Designing a minibinder against homeodomain transcription factor HD2

Target, homeodomain transcription factor HD2 (possibly a single domain): MNTGTHSHRAEHCARIRTALLNLHRTLVELERREYEKVYGQQSAGDFLQVMAFDDSMKWLEPLSRLIVMLDEALDQEGELELTPTVVVARAKELLKLDRASTDAFATRYLHHFDNSADLAVDHAALLKLIGSVA

Starting binder: SPEEIKAEFLEEAFQGVVDMAMEGEIPIETAVKIAQIIEKRVLSEGVEEGVMDPAYYIDKAIEELKKQ

This is the structural model for those sequences.
């Protein structure tokens, strides 16, 4: 018999969502830093335009989509085809450190992982949560 | 000056909107719409007397989007 309950499983996935949001914030901050090295400091309004329209930010789309999907799965558990656990599994696959991949997300993620202690910490915390018992 | 006060307020409000989008709390497209609503309101109506709170303006912009 699994020691977990329905409330523990939902709470567990919600903690994973929080870790994914932290990871997303760290990645956007890293991209802002690299952008500003080239183009100079950006006001909040100018950076909002960069986030929305600049090609350098588009590689993040798969992660952003999974976060939205996890939010929806947690809000409507049992009503959707994809459960929170399935979405978390897809996030783990997206974030694997596949150094042989030529995929845009994998390549850019590895770049930041190799160059940021903050991202490495966020990555490890997320994998620890995903690997723990639900 | 009134123009400087408006510009400083808008920058602070826009920073709040950027923070929400960076955390993934709202889609970036929604953040852009929120920023546009806040800018139009501040430029046309000014900042309400006695309340210099960017969060109030963000909340009102979100309410306006829900009507659409």
């Amino acid at each position: 018999m699994n020691t977990g309950t329905h409330s523990h499983r939902a709470e567990h996935c919600a903690r994973i969502r929080t870790a994914l949001l932290n990871l997303h914030r760290t990645l956007v901050e890293l991209e802002r830093r690299e952008y500003e090295k080239v183009y100079g400091q950006q006001s909040a309004g100018d950076f909002l335009q960069v986030m929305a329209f600049d090609d350098s930010m588009k590689w993040l789309e798969p992660l952003s989509r999974l976060i939205v999907m996890l939010d929806e799965a947690l809000d409507q558990e049992g009503e959707l085809e994809l459960t929170p656990t399935v979405v978390v599994a897809r996030a783990k696959e997206l974030l694997k450190l596949d150094r042989a991949s030529t995929d845009a997300f994998a390549t850019r993620y590895l770049h930041h992982f190799d160059n940021s202690a903050d991202l490495a910490v966020d990555h490890a915390a997320l994998l620890k949560l995903i690997g723990s018992v639900a | 000056s009134p123009e400087e006060i408006k510009a400083e307020f808008l920058e602070e409000a826009f920073q709040g909107v950027v923070d929400m989008a960076m955390e993934g709390e709202i889609p970036i497209e929604t953040a852009v719409k929120i920023a546009q609503i806040i800018e139009k309101r501040v430029l046309s109506e000014g900042v309400e007397e006695g309340v210099m709170d960017p969060a109030y303006y963000i909340d009102k912009a979100i309410e306006e989007l829900k009507k659409q």

Every structure and outcome here comes from computational prediction, and no binding was measured.

1. What does E11P+E25D do to the starting binder? Predicted affinity is much lower. Binder E11 originally rests against target S43 and A44 and hydrogen-bonds to the A44 backbone. Proline cannot make that bond and may distort the first helix, though the variant cannot be placed reliably and E25D may contribute.

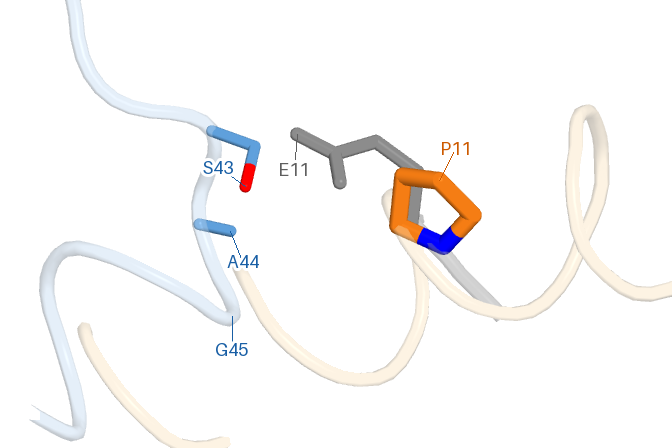
E11P overlaid on the earlier pose, with the old side chain gray, the new one orange and target S43, A44 and G45 blue. Dashes in these pictures mark polar contacts in a single prediction; some don't hold up in repeat predictions, and the text doesn't count them.

2. How does V18K+E25Y+I28R fare? It is predicted to impair binding severely, leaving no trustworthy pose. Binder V18 had contacted target A44 and L48, and binder I28 target M51 and A52. Long, charged side chains probably suit this nonpolar patch poorly.

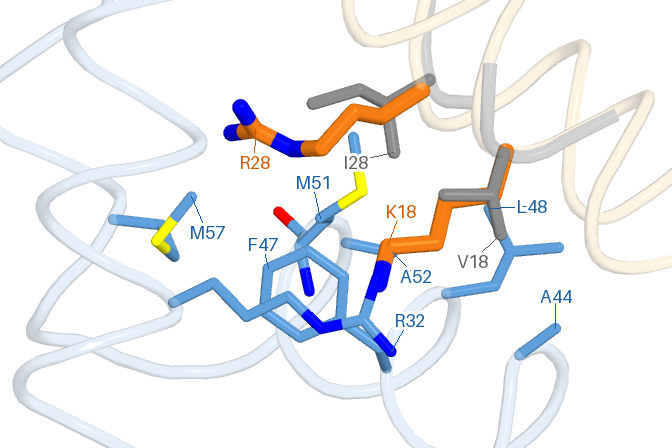
V18K and I28R on the earlier pose, near target A44, L48, M51 and A52.

3. What about E11K+E25Q? Predicted affinity is lower, and the binder's placement is uncertain. Lysine cannot accept a hydrogen bond from the target's A44 backbone as glutamate can, which may matter more than changing binder E25, which only grazes target L21.

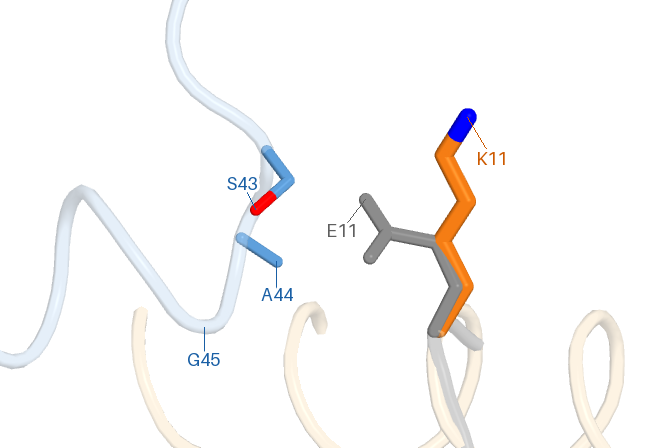
E11K on the earlier pose, beside target S43, A44 and G45.

4. What happens with A35S alone? Predicted affinity is about the same, so the swap is not kept. Both small side chains just brush target L48 from the binder's second helix.

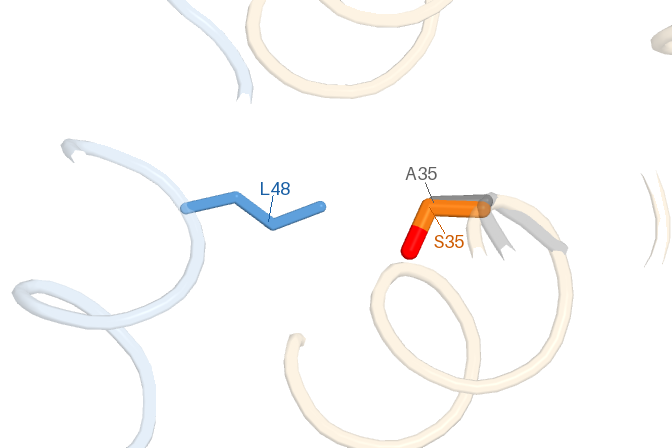
A35S beside target L48.

5. What comes of E11D+F14Y? The pair is predicted to impair binding. Binder E11 had met target S43 and A44, and binder F14 target A44 and G45. Aspartate's shorter reach or tyrosine's added hydroxyl could spoil that fit, but the new contacts are unresolved.

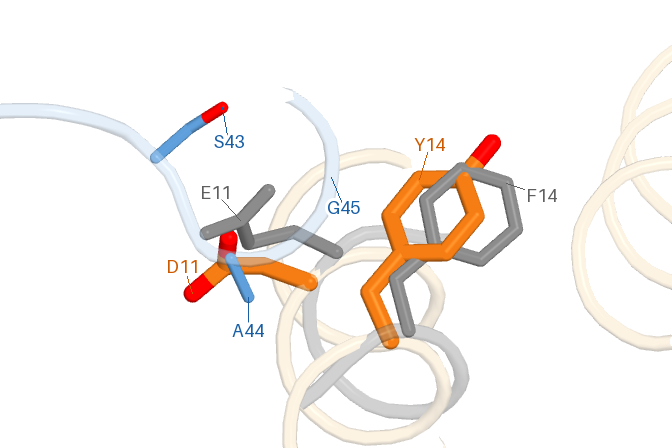
E11D and F14Y near target S43, A44 and G45.

6. Where does A31F+V32A+A35S lead? Predicted affinity is lower, with no dependable pose. All three binder positions had lightly touched target L48. Since A35S alone was neutral, the added bulk at 31 or the trimming at 32 is the likelier cause.

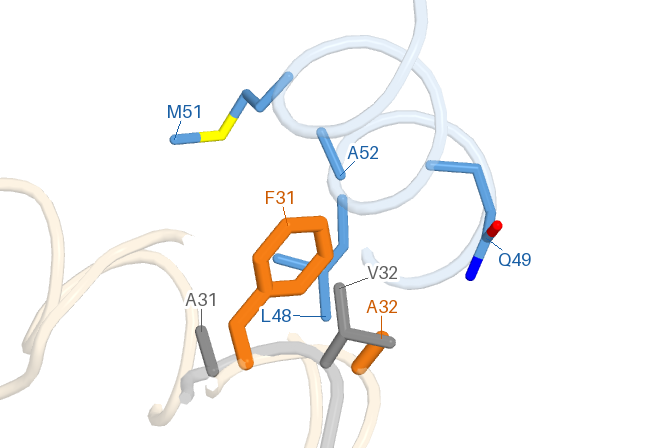
A31F and V32A on the earlier pose, near target L48, Q49, M51 and A52.

7. What is the effect of D19Y+G24Y? Predicted affinity is far lower. Tyrosine cannot preserve the salt bridge from binder D19 to target R25, and replacing the loop glycine near target L21 and H24 may strain the turn. The model settles on no clear arrangement that would test either idea.

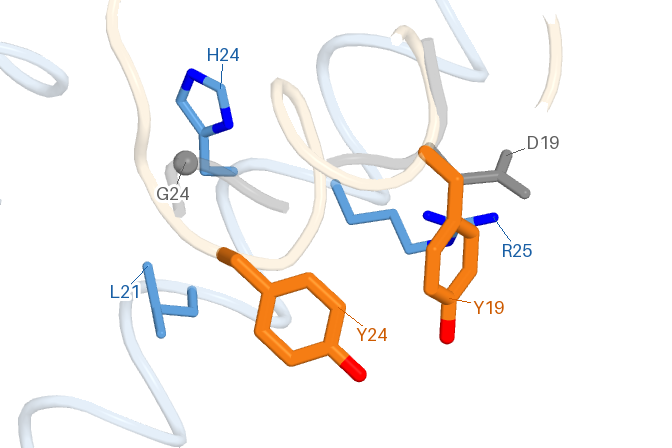
D19Y and G24Y on the earlier pose, near target L21, H24 and R25.

8. How does A21N+I28V compare? Predicted affinity is essentially unchanged, and the starting binder remains the working design. Binder N21 gains contact with target M51 as binder M22 loses it, possibly an even trade. Valine at 28 keeps isoleucine's contacts with target M51 and A52.

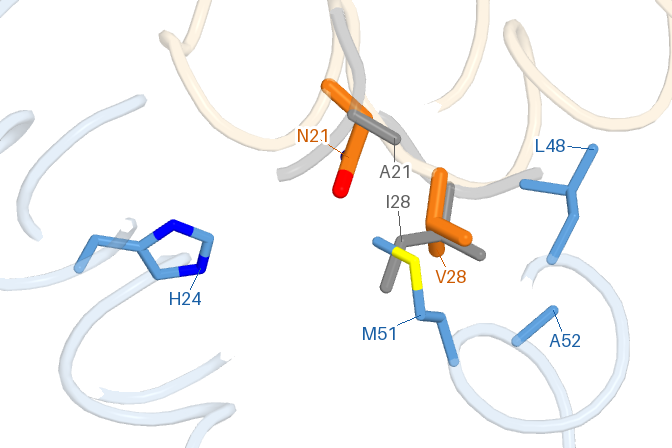
A21N and I28V near target H24, L48, M51 and A52.

9. What does G24F+E25S do? It is predicted to impair binding. Both binder loop residues had only skimmed the target around L21, and the variant's pose is unreliable, so contacts explain little. As in round 7, the loop may need glycine's flexibility.

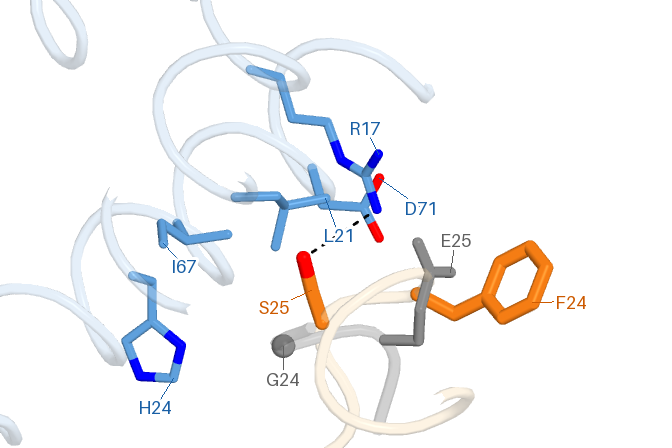
G24F and E25S near target R17, L21, H24 and I67.

10. What follows from M22L+I34L+A35S? Predicted affinity is much higher, and this becomes the working design. Binder M22 had contacted target V28, E29 and M51, with a backbone hydrogen bond to H24; leucine instead nestles against target R25, V28 and M51. Binder position 34 makes no lasting contact and A35S was neutral alone, so leucine's compact, nonpolar shape is a plausible cause, though no variant isolates it.

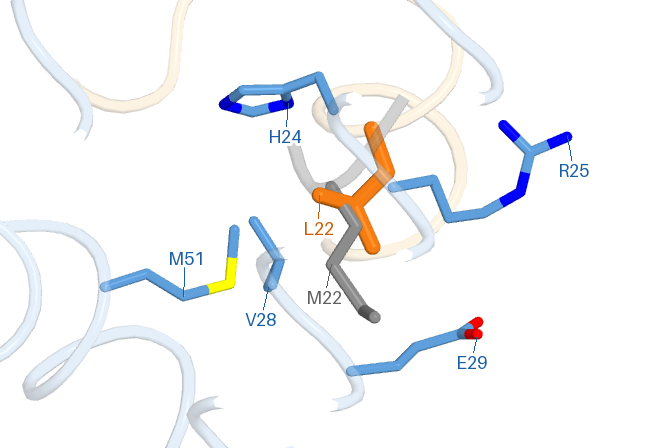
M22L among target H24, R25, V28, E29 and M51.

11. How does the working design respond to L22Q? The swap is predicted to impair binding sharply. Glutamine forms hydrogen bonds with target H24 and R25 but gives up target M51, while binder A31 and V32 lose their hold on target L48. Nonpolar packing appears to be worth more here than added polar bonds.

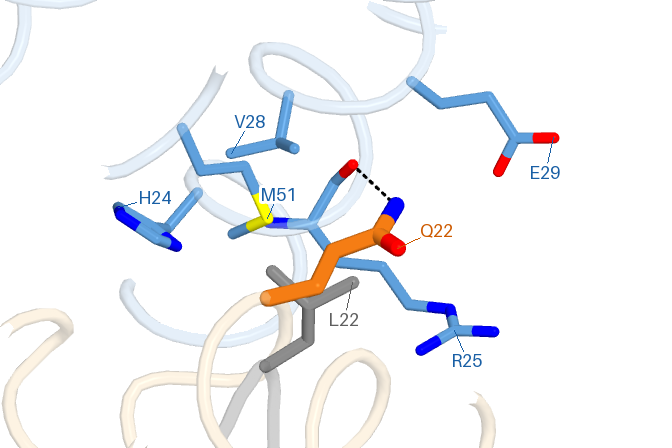
L22Q among target H24, R25, V28, E29 and M51.

12. What about F14V+L22Y+I28V? Predicted affinity is much lower, and no convincing pose emerges. I28V was tolerated in round 8, so suspicion falls on shrinking binder F14 over target A44 and G45, or on forcing a ring against target R25, V28 and M51.

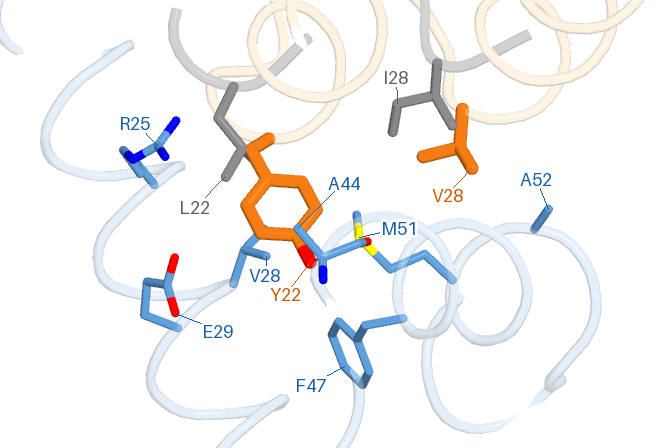
L22Y and I28V near target R25, V28, M51 and A52.

13. What results from Q15W+A31N? The pair is predicted to impair binding greatly. Binder Q15 had leaned on target A44, and binder A31 on target L48. Tryptophan may crowd the first site and asparagine may be too polar for the second, though their positions are uncertain.

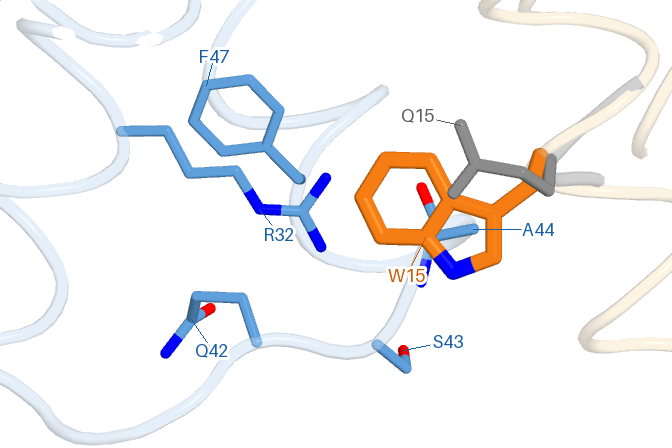
Q15W on the earlier pose, near target R32, S43, A44 and F47.

14. How does E39W turn out? Predicted affinity is far lower, and the binder no longer docks convincingly. Binder E39, in the second helix, had no persistent contact with the target, so the interface does not explain this.

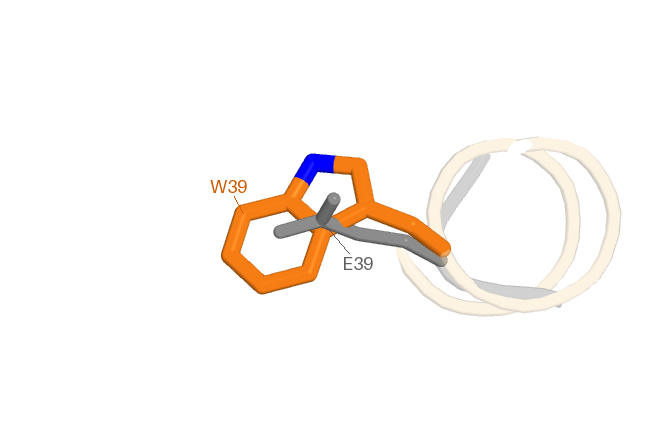
E39W on the earlier pose, with no target residue close enough to draw.

15. What happens with V17W+V18M? Predicted affinity is much lower. Binder V18 had sat against target L48, which binder V17 only brushed. Larger side chains may overfill this space, but there is no reliable pose to confirm it.

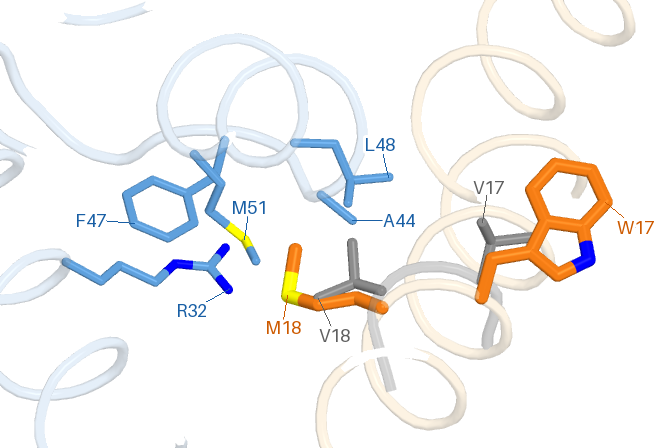
V17W and V18M near target A44, F47, L48 and M51.

16. What does A21L do? It is predicted to improve binding and joins the working design. The alanine had no stable contact, whereas leucine reaches target V28 and M51, taking them over from binder L22 as the pose shifts. Binder E11 gains a hydrogen bond to the target's G45 backbone, and binder F14 and V18 pick up target L48 and A44, respectively. The larger nonpolar side chain seems to reseat the first helix.

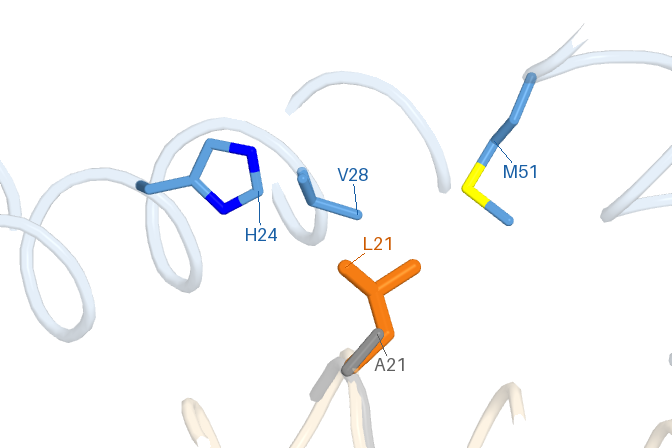
A21L near target H24, V28 and M51, with the old binder overlaid on the new pose.

17. How does V17I+E23Q fare? Predicted affinity is higher, and both swaps are kept. Binder position 17 still only grazes target L48, while position 23 goes from a backbone hydrogen bond with target R25 to a light touch. The benefit may be indirect: binder E29 gains a salt bridge to target R65, although binder K33 also brings a like charge near that arginine.

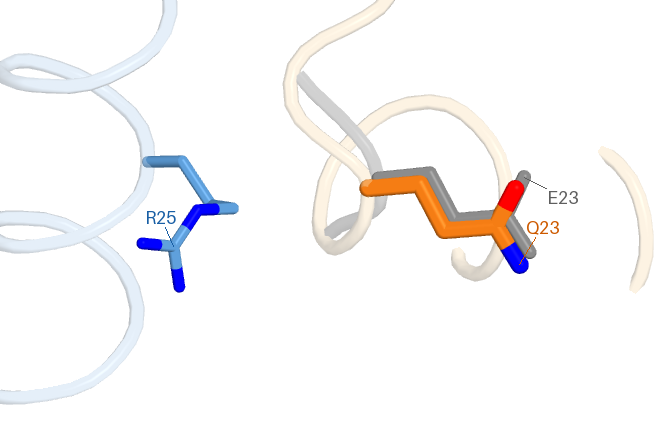
E23Q beside target R25.

18. What comes of G24L+E25M+I28E? It is predicted to impair binding and is dropped. Binder I28 had fitted against target H24, V28, M51 and L60, with backbone hydrogen bonds to H24 and S64. In a shifted pose, glutamate meets only target M51 and A52, probably because charge suits that pocket poorly. Binder M25 gains packing with target L21, H24 and S64, but binder L24 finds no steady partner and binder E11 loses its bond to target G45.

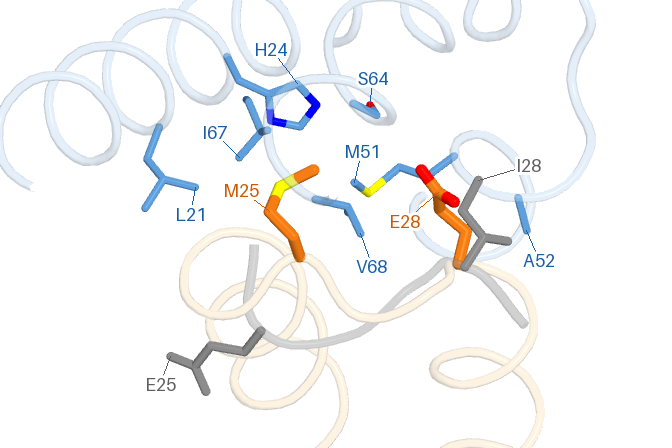
I28E and E25M near target L21, H24, M51 and S64, with the old binder overlaid on the new pose.

The best design is that of round 17, carrying V17I+A21L+M22L+E23Q+I34L+A35S, and its predicted affinity is much higher than the starting binder's.

Final binder: SPEEIKAEFLEEAFQGIVDMLLQGEIPIETAVKLSQIIEKRVLSEGVEEGVMDPAYYIDKAIEELKKQ

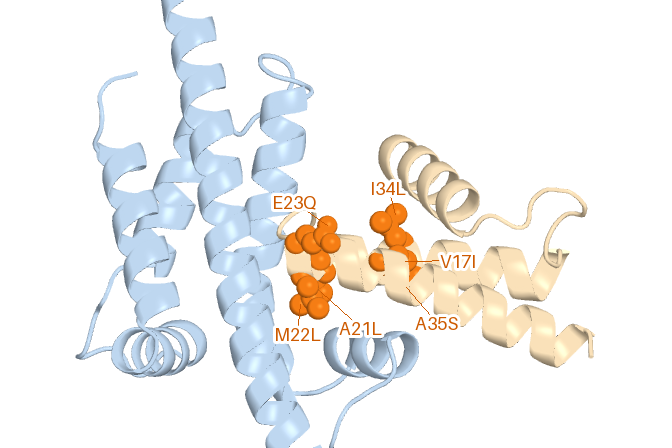
The whole final complex, with the target pale blue, the binder pale orange and the changed side chains as orange spheres.

Against this target, the predictions favor medium-sized nonpolar side chains over its V28, A44, L48 and M51. Binder L21 and I28 cover target V28 and M51, binder F14 and V18 cover target A44 and L48, and binder V32 and the small S35 add packing from the second helix. Leucine is also the favored residue among those tried at binder position 22, although it is no longer a main contact in the final pose.

Around that core, the predictions favor glutamate at binder position 11, bonded to the backbone of target A44 and G45, with binder Q15 alongside. Binder P27 lies against target L21, S64 and I67, and binder E29 pairs with target R65, though neither position was varied.

The predictions disfavor glutamine at binder position 22 and tryptophan at 39. Less certainly, because the swaps came in groups, they also argue against charge at 18 or 28, replacing E11, F14 or G24, and large aromatic rings at 15, 17, 19, 22 or 31.